The target was the ribonuclease P protein component from Pseudomonadota.

Target sequence: MPKTLKFESLKGNSEFKKILSAKKVSSDLFTIYYANKETAPEINKIHISFVSAKKLGNAVKRNKIRRRLKMAARKAITEIDSFNNKYKYAVFAKSKIYDVDFNKIVQELGYKFGSLK

Starting minibinder sequence: DDTEERLDVHEALFEEEIGQQGLSRRVRRMAMRDFRAKVAEAREKTKTASPAGIEAILQDLSDAFFATKEKYVNLDRALRQ

Computed backbone of the complex, before any changes:
Amino acid sequence: MPKTLKFESLKGNSEFKKILSAKKVSSDLFTIYYANKETAPEINKIHISFVSAKKLGNAVKRNKIRRRLKMAARKAITEIDSFNNKYKYAVFAKSKIYDVDFNKIVQELGYKFGSLK
Amino acid sequence: DDTEERLDVHEALFEEEIGQQGLSRRVRRMAMRDFRAKVAEAREKTKTASPAGIEAILQDLSDAFFATKEKYVNLDRALRQ
């Protein structure tokens, strides 16, 4: 779904509780938490939130990181064949993300998302 | 290492959730201050806890997530009449 993917942030106590105790995959740049969706997914809707710790920087820097992650995730998901839409996701940024190019972030996200069955 | 990330994730996800509630700036700041204090308290407790104790502390923090959200949603409603 290359150009009409709709990202919807996680909402509601049940979704956050599931993500807070969920399985995860990690890289040097981020951690992806994932859990089964509460309801049947809509094909063009991806339940995903992008977050970063306060220690990564001020609000301006953190918003920039979250925006870069969101854009990179959109590109990565569009480019891989096997994104699993039965899961909801939270992507947590790590500090090393400041030091890498956008395309590296896309590549790492694609590998990690593509590995989730 | 994993414990510190899980604590930070709780705070970051709370910031996301509370930001979606449409609270006044004042009440949103109060909510964040309150939950960050709970995260800080949990962080201190984990320094001397067993692995099982760490899981219990993080579970209590997850429960506090919802309770703190509801507290400040209710406060904002009360202040708006």

Nothing here was measured; every structure and outcome was predicted by computation.

## Round 1: His10 and Leu58

The binder received arginine in place of His10, which lay against target Leu20, and isoleucine in place of Leu58, which had no steady target contact. The variant ranked higher than the start and became the working design. Arg10 still touched Leu20 and also hydrogen-bonded to its backbone, although binder Asp63 lost its salt bridge to target Lys17. The new bond may have helped, but neither change was tested alone.

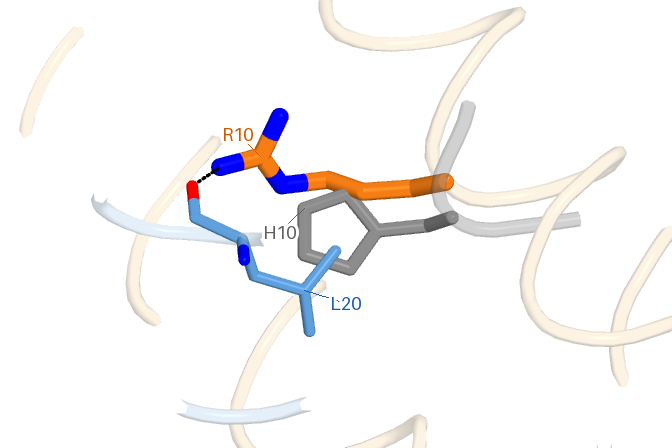
Arginine (orange) in place of His10 (gray), beside target Leu20 (blue). The close-ups each come from a single predicted structure, whose polar contacts are dashed; the text follows the consensus of the predictions, so the two can differ.

## Round 2: Glu15 and Ser62

Tryptophan in place of Glu15, a salt-bridge partner of target Arg62, came with tyrosine in place of Ser62, which grazed target Leu20. This pair was predicted to bind far worse than the working design. Tyr62 met target Lys17, but Trp15 hardly reached Arg62, and binder Ala12 left target Val51 and Phe92. Trading a charge pair for a bulky ring may have unseated the first helix.

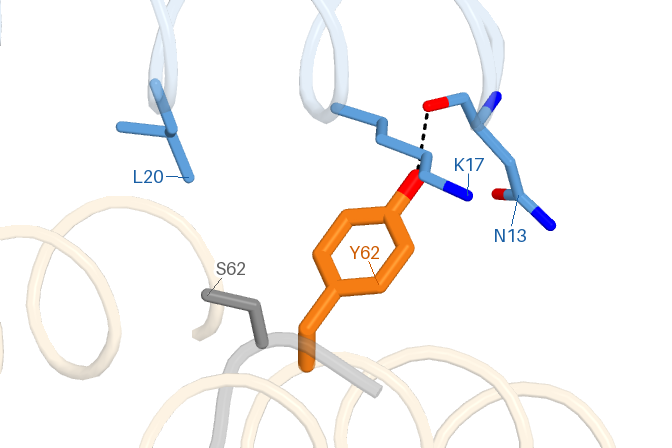
Tyrosine in place of Ser62, with target Asn13, Lys17 and Leu20.

## Round 3: Glu5 and Glu15

This round put serine in place of Glu5 and glutamine in place of Glu15. On the target, Glu5 had paired with Lys24 and Lys94, hydrogen-bonded to Thr31 and Tyr33, and rested on Thr31 and Phe92; Glu15 had paired with Arg62. The variant ranked far lower. It could not be placed reliably on the target, plausibly because both changes removed negative charges facing basic residues.

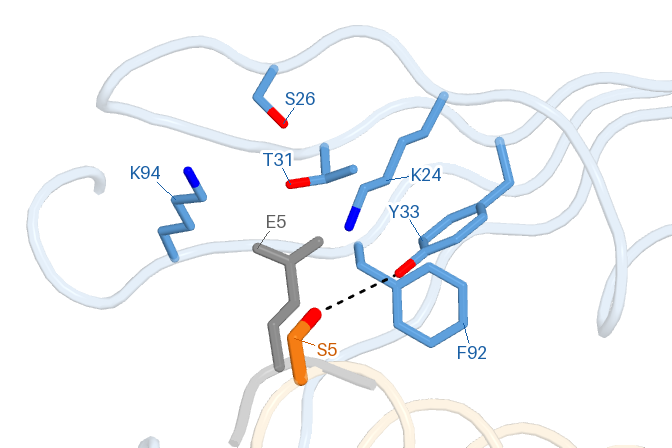
Serine in place of Glu5, with target Lys24, Thr31, Tyr33, Phe92 and Lys94.

## Round 4: Glu16

Aspartate was tried in place of Glu16, which touched target Phe16 and Val51 and hydrogen-bonded to target Ser49. It underperformed in silico. Asp16 kept Ser49 and Val51 but lost Phe16, suggesting that glutamate's extra methylene had supplied useful nonpolar contact.

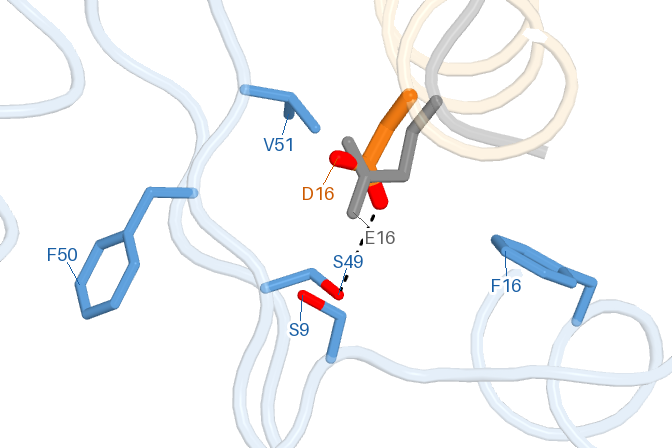
Aspartate in place of Glu16, near target Phe16, Ser49 and Val51.

## Round 5: Phe65

Binder Phe65, in the third helix, leaned on target Phe16 and Leu20. With tryptophan in its place, the design ranked about the same, and the change was not kept. The larger ring reached the same partners and apparently added little, while contacts elsewhere were both gained and lost.

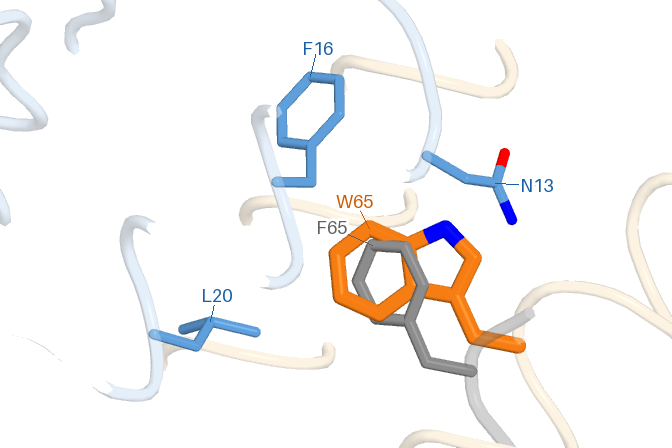
Tryptophan in place of Phe65, with target Asn13, Phe16 and Leu20.

## Round 6: Glu5 and Asp8

Tyrosine in place of Glu5 accompanied methionine in place of Asp8. Glu5 had held its network around target Lys24 and Lys94, while Asp8 had paired with target Lys55 and touched target Ala53 and Phe92. Predicted binding was far worse. No dependable pose emerged; neutral side chains probably suited this lysine-rich surface poorly.

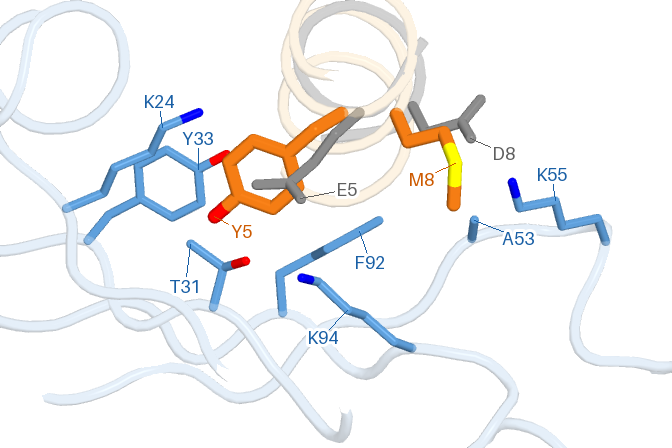
Tyrosine in place of Glu5 and methionine in place of Asp8, laid onto the earlier pose near target Lys24, Lys55, Phe92 and Lys94.

## Round 7: Arg6

Lysine went in place of Arg6, a first-helix residue without a persistent target partner. The design ranked lower. Lys6 kept the positive charge and likewise found no partner, so the contacts did not explain the decline.

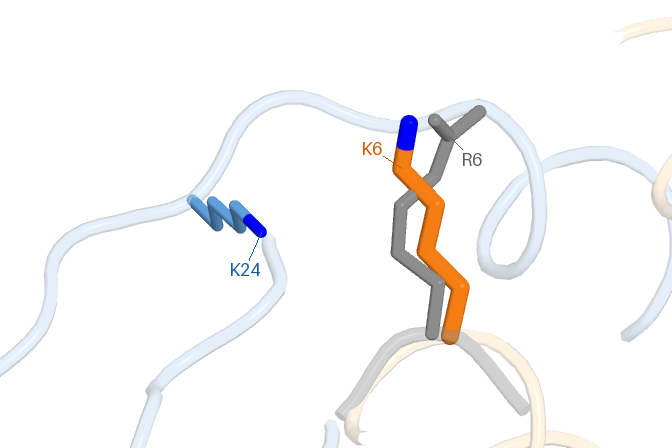
Lysine in place of Arg6, with target Lys24.

## Round 8: Thr46 and Phe65

The changes were valine in place of Thr46, which made no steady target contact, and methionine in place of Phe65, which touched target Phe16 and Leu20. Together they underperformed the working design in silico. Met65 retained only Leu20, and the binder's links from Glu5 to target Lys24 and from Glu16 to target Ser49 disappeared. Lost ring-to-ring packing was a plausible cause, though not an isolated one.

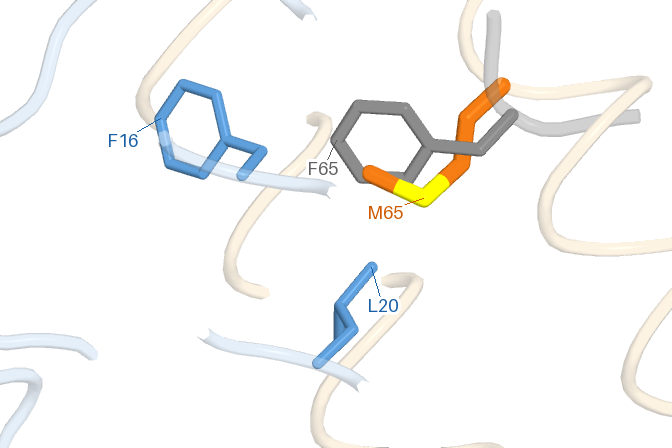
Methionine in place of Phe65, beside target Phe16 and Leu20.

## Round 9: Leu13

Phenylalanine was put in place of Leu13, which nestled against target Phe16 and Val51. The variant was predicted to bind worse. The ring added target Leu20 and Ala90 to those partners, but the binder lost polar links to target Lys24, Ser49 and the Leu10 backbone. Extra bulk seemed to enlarge the local contact at the expense of the fit along the helix.

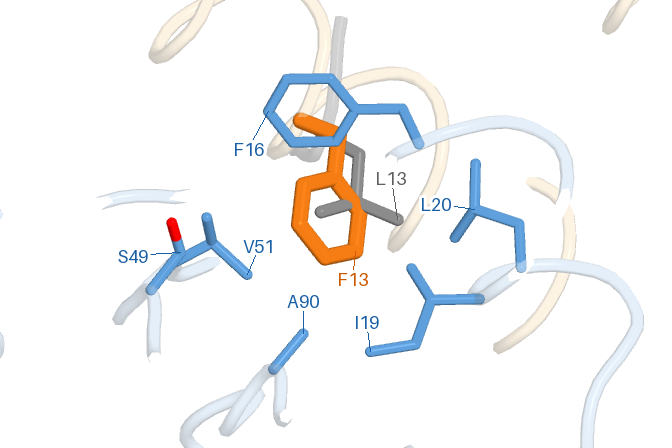
Phenylalanine in place of Leu13, among target Phe16, Leu20, Val51 and Ala90.

## Round 10: Glu16

Leucine was tried in place of Glu16, which lay on target Phe16 and Val51 and hydrogen-bonded to target Ser49. This variant outperformed the working design in silico and replaced it. Leu16 gave up the hydrogen bond but kept the packing, while binder Glu17 gained a hydrogen bond to the target Gly12 backbone and binder Gln20 to target Ser9. Taken with the aspartate result, this suggested that nonpolar coverage mattered more here than a carboxylate, which is costly to strip of water.

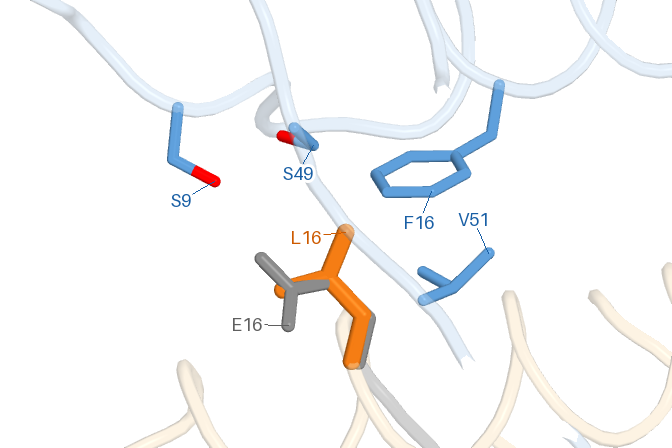
Leucine in place of Glu16, near target Ser9, Phe16, Ser49 and Val51.

## Round 11: Glu5 and Glu17

Aspartate went in place of both Glu5, with its network around target Lys24 and Lys94, and Glu17, which touched target Phe16 and bonded to the target Gly12 backbone. The ranking was essentially unchanged, and the working design stayed. Asp5 held only target Lys94 and Phe92, and Asp17 only Phe16. A negative charge at position 5 may therefore have counted for more than the complete network.

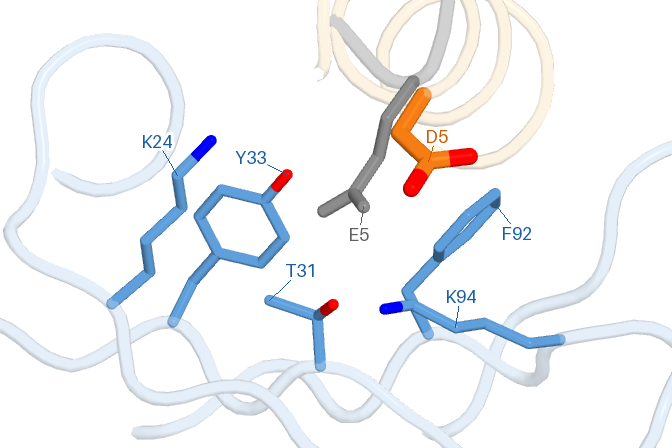
Aspartate in place of Glu5, with target Lys24, Thr31, Tyr33, Phe92 and Lys94.

## Round 12: Phe66

Binder Phe66 spanned Asn13, Phe16, Lys17 and Leu20 on a target helix. With serine in its place, the design ranked far lower. Ser66 reached only Asn13, and neighboring binder Phe65 lost target Leu20. A small polar group probably could not cover the surface that the ring had buried.

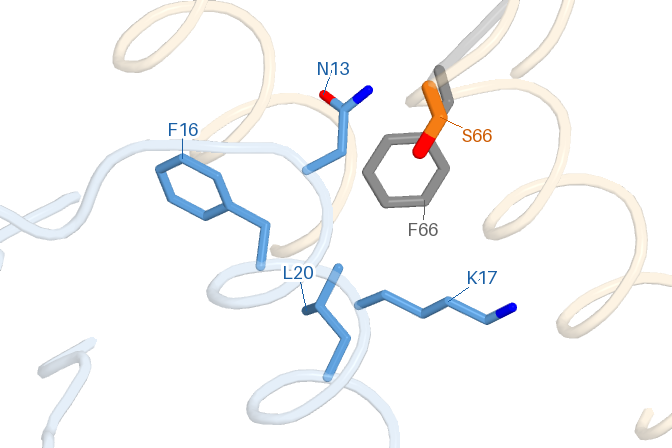
Serine in place of Phe66, with target Asn13, Phe16, Lys17 and Leu20.

## Round 13: Arg28

Valine was put in place of Arg28, a second-helix residue with no lasting target contact. The variant was predicted to bind about as well and was not adopted. Val28 also stayed clear of the target, consistent with a position outside the interface.

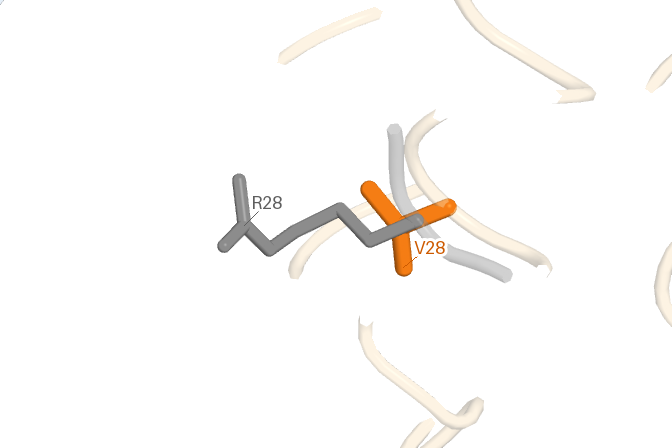
Valine in place of Arg28, with no target residue near enough to draw.

## Round 14: Glu5 and Phe65

Tyrosine stood in place of both Glu5, the partner of target Lys24, Thr31, Tyr33, Phe92 and Lys94, and Phe65, which lay on target Phe16 and Leu20. The pair underperformed heavily in silico. Tyr5 kept just a hydrogen bond to Thr31, Tyr65 merely brushed Phe16, and binder Asp8 slipped off target Ala53 and Phe92. Either the lost charge or a hydroxyl added beside a nonpolar patch could have been responsible.

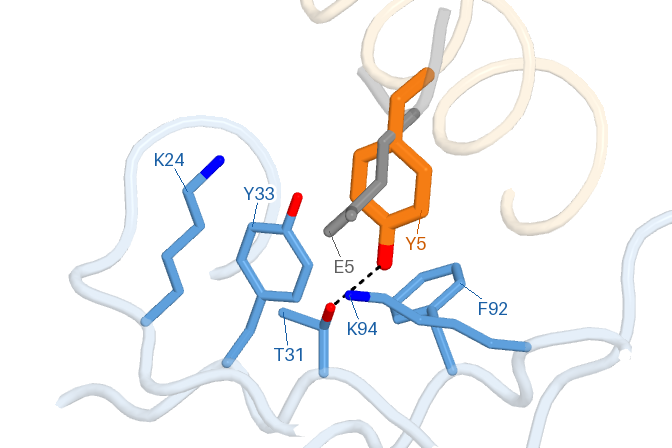
Tyrosine in place of Glu5, with target Lys24, Thr31, Tyr33, Phe92 and Lys94.

## Round 15: Asp8 and Phe66

This round combined tyrosine in place of Asp8, which engaged target Ala53, Lys55 and Phe92, with glutamate in place of Phe66, which covered target Asn13, Phe16, Lys17 and Leu20. The result ranked far lower. Its pose was too uncertain to interpret, but removing a salt bridge and charging a hydrophobic contact could both have hurt.

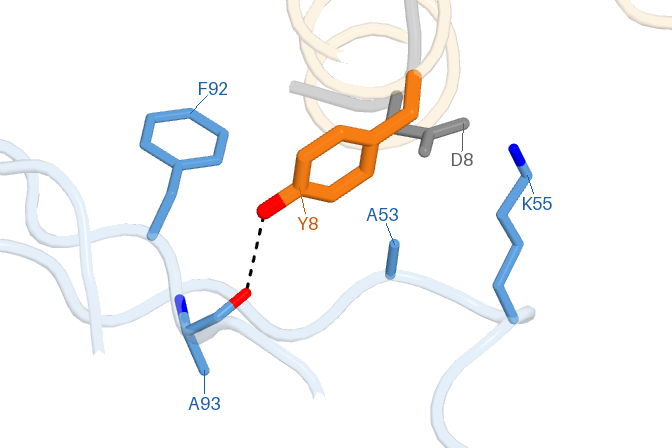
Tyrosine in place of Asp8, near target Ala53, Lys55, Phe92 and Ala93.

## Round 16: Leu16 and Arg36

Valine in place of Leu16 came with lysine in place of Arg36. Leu16 had touched target Phe16 and Val51; Arg36 had rested on target Lys54, close to its like charge and that of target Arg62. The variant was predicted to bind far worse. Val16 and binder Leu13 both lost Val51, hydrogen bonds to target Gly12 and Ser9 vanished, and Lys36 scarcely met Lys54. Valine, shorter and less suited to helices than leucine, may have underfilled the site, though the lysine's share remained unknown.

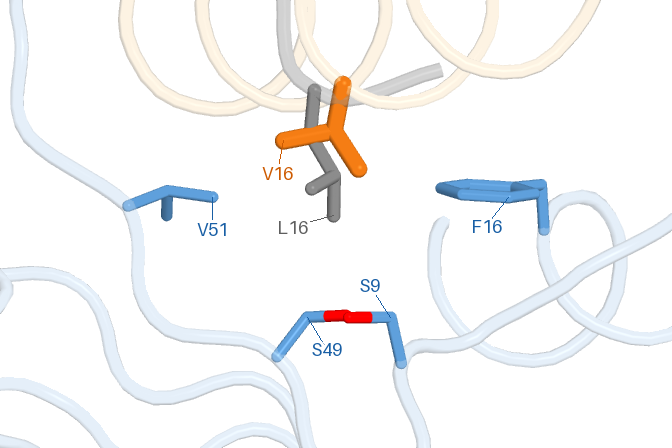
Valine in place of Leu16, near target Ser9, Phe16, Ser49 and Val51.

## Round 17: Glu17 and Asp34

The binder received alanine in place of Glu17, which touched target Phe16 and bonded to the target Gly12 backbone, and glutamate in place of Asp34, which had no regular target partner. The pair ranked higher and was carried forward. Ala17 kept Phe16 without the hydrogen bond, and Glu34 made no steady contact. Binder Gln20 lost target Ser9, but binder Asp8 settled against target Lys55 and binder Glu11 bonded to the target Lys54 backbone. Both new residues favor helices and may have steadied the fold, though neither could be credited alone.

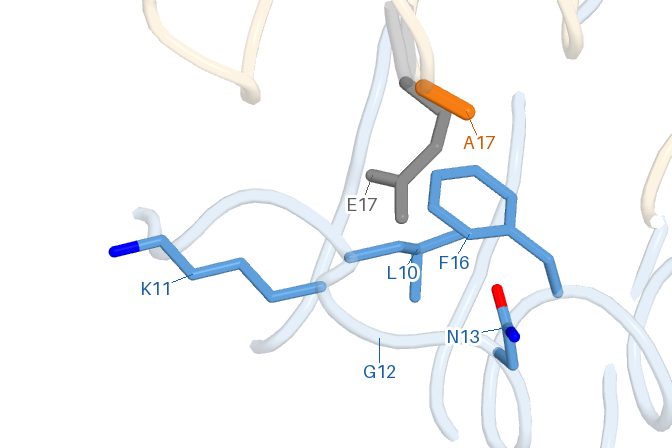
Alanine in place of Glu17, with target Gly12, Asn13 and Phe16.

## Round 18: Asp2 and Glu5

Tyrosine in place of Asp2 accompanied valine in place of Glu5. Both acids had paired with target Lys24, and Glu5 had also engaged target Thr31, Tyr33, Phe92 and Lys94. The variant greatly underperformed in silico. No trustworthy pose was found, perhaps because those lysines had lost their countercharges.

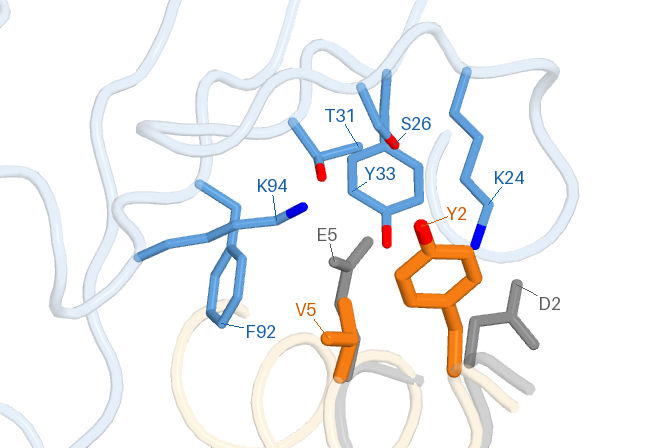
Valine in place of Glu5 and tyrosine in place of Asp2, laid onto the earlier pose near target Lys24, Thr31, Tyr33 and Lys94.

## What the predictions favored

The best design came from round 17 and ranked far higher than the start. It carried the new residues Arg10, Leu16, Ala17, Glu34 and Ile58.

Final sequence: DDTEERLDVREALFELAIGQQGLSRRVRRMAMREFRAKVAEAREKTKTASPAGIEAIIQDLSDAFFATKEKYVNLDRALRQ

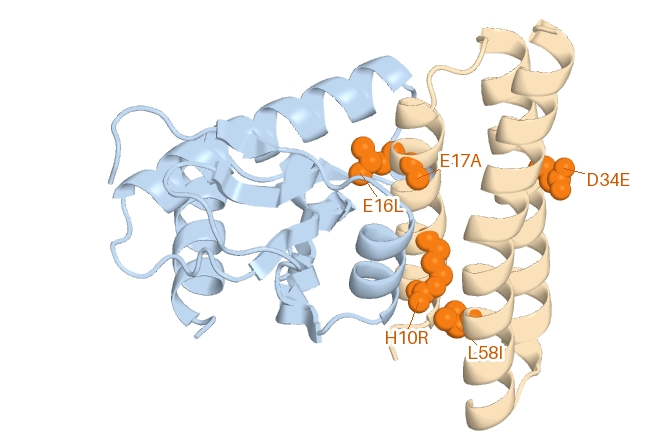
The final complex, with the target pale blue, the binder pale orange and side chains that differ from the start as orange spheres.

The predictions favored acids facing the target's basic residues: binder Asp2 at Lys24, Glu5 at Lys24 and Lys94, Asp8 at Lys55 and Glu15 at Arg62. Aspartate was tolerated at position 5, whereas every variant that removed one of these charges ranked far lower, always with a second change present.

They also favored well-fitted nonpolar side chains around target Phe16, Leu20 and Val51: leucine at binder positions 13 and 16, phenylalanine at 66, and phenylalanine or tryptophan at 65. Arginine at 10 and alanine at 17 suited the same region, though each arrived as half of a pair.

The changes to avoid were neutralizing those acids, enlarging binder Leu13 to phenylalanine, shortening the side chain at 16, making position 66 small or polar and, for reasons unexplained, putting lysine at 6. Methionine and tyrosine at 65 also looked unfavorable, on evidence from paired changes only.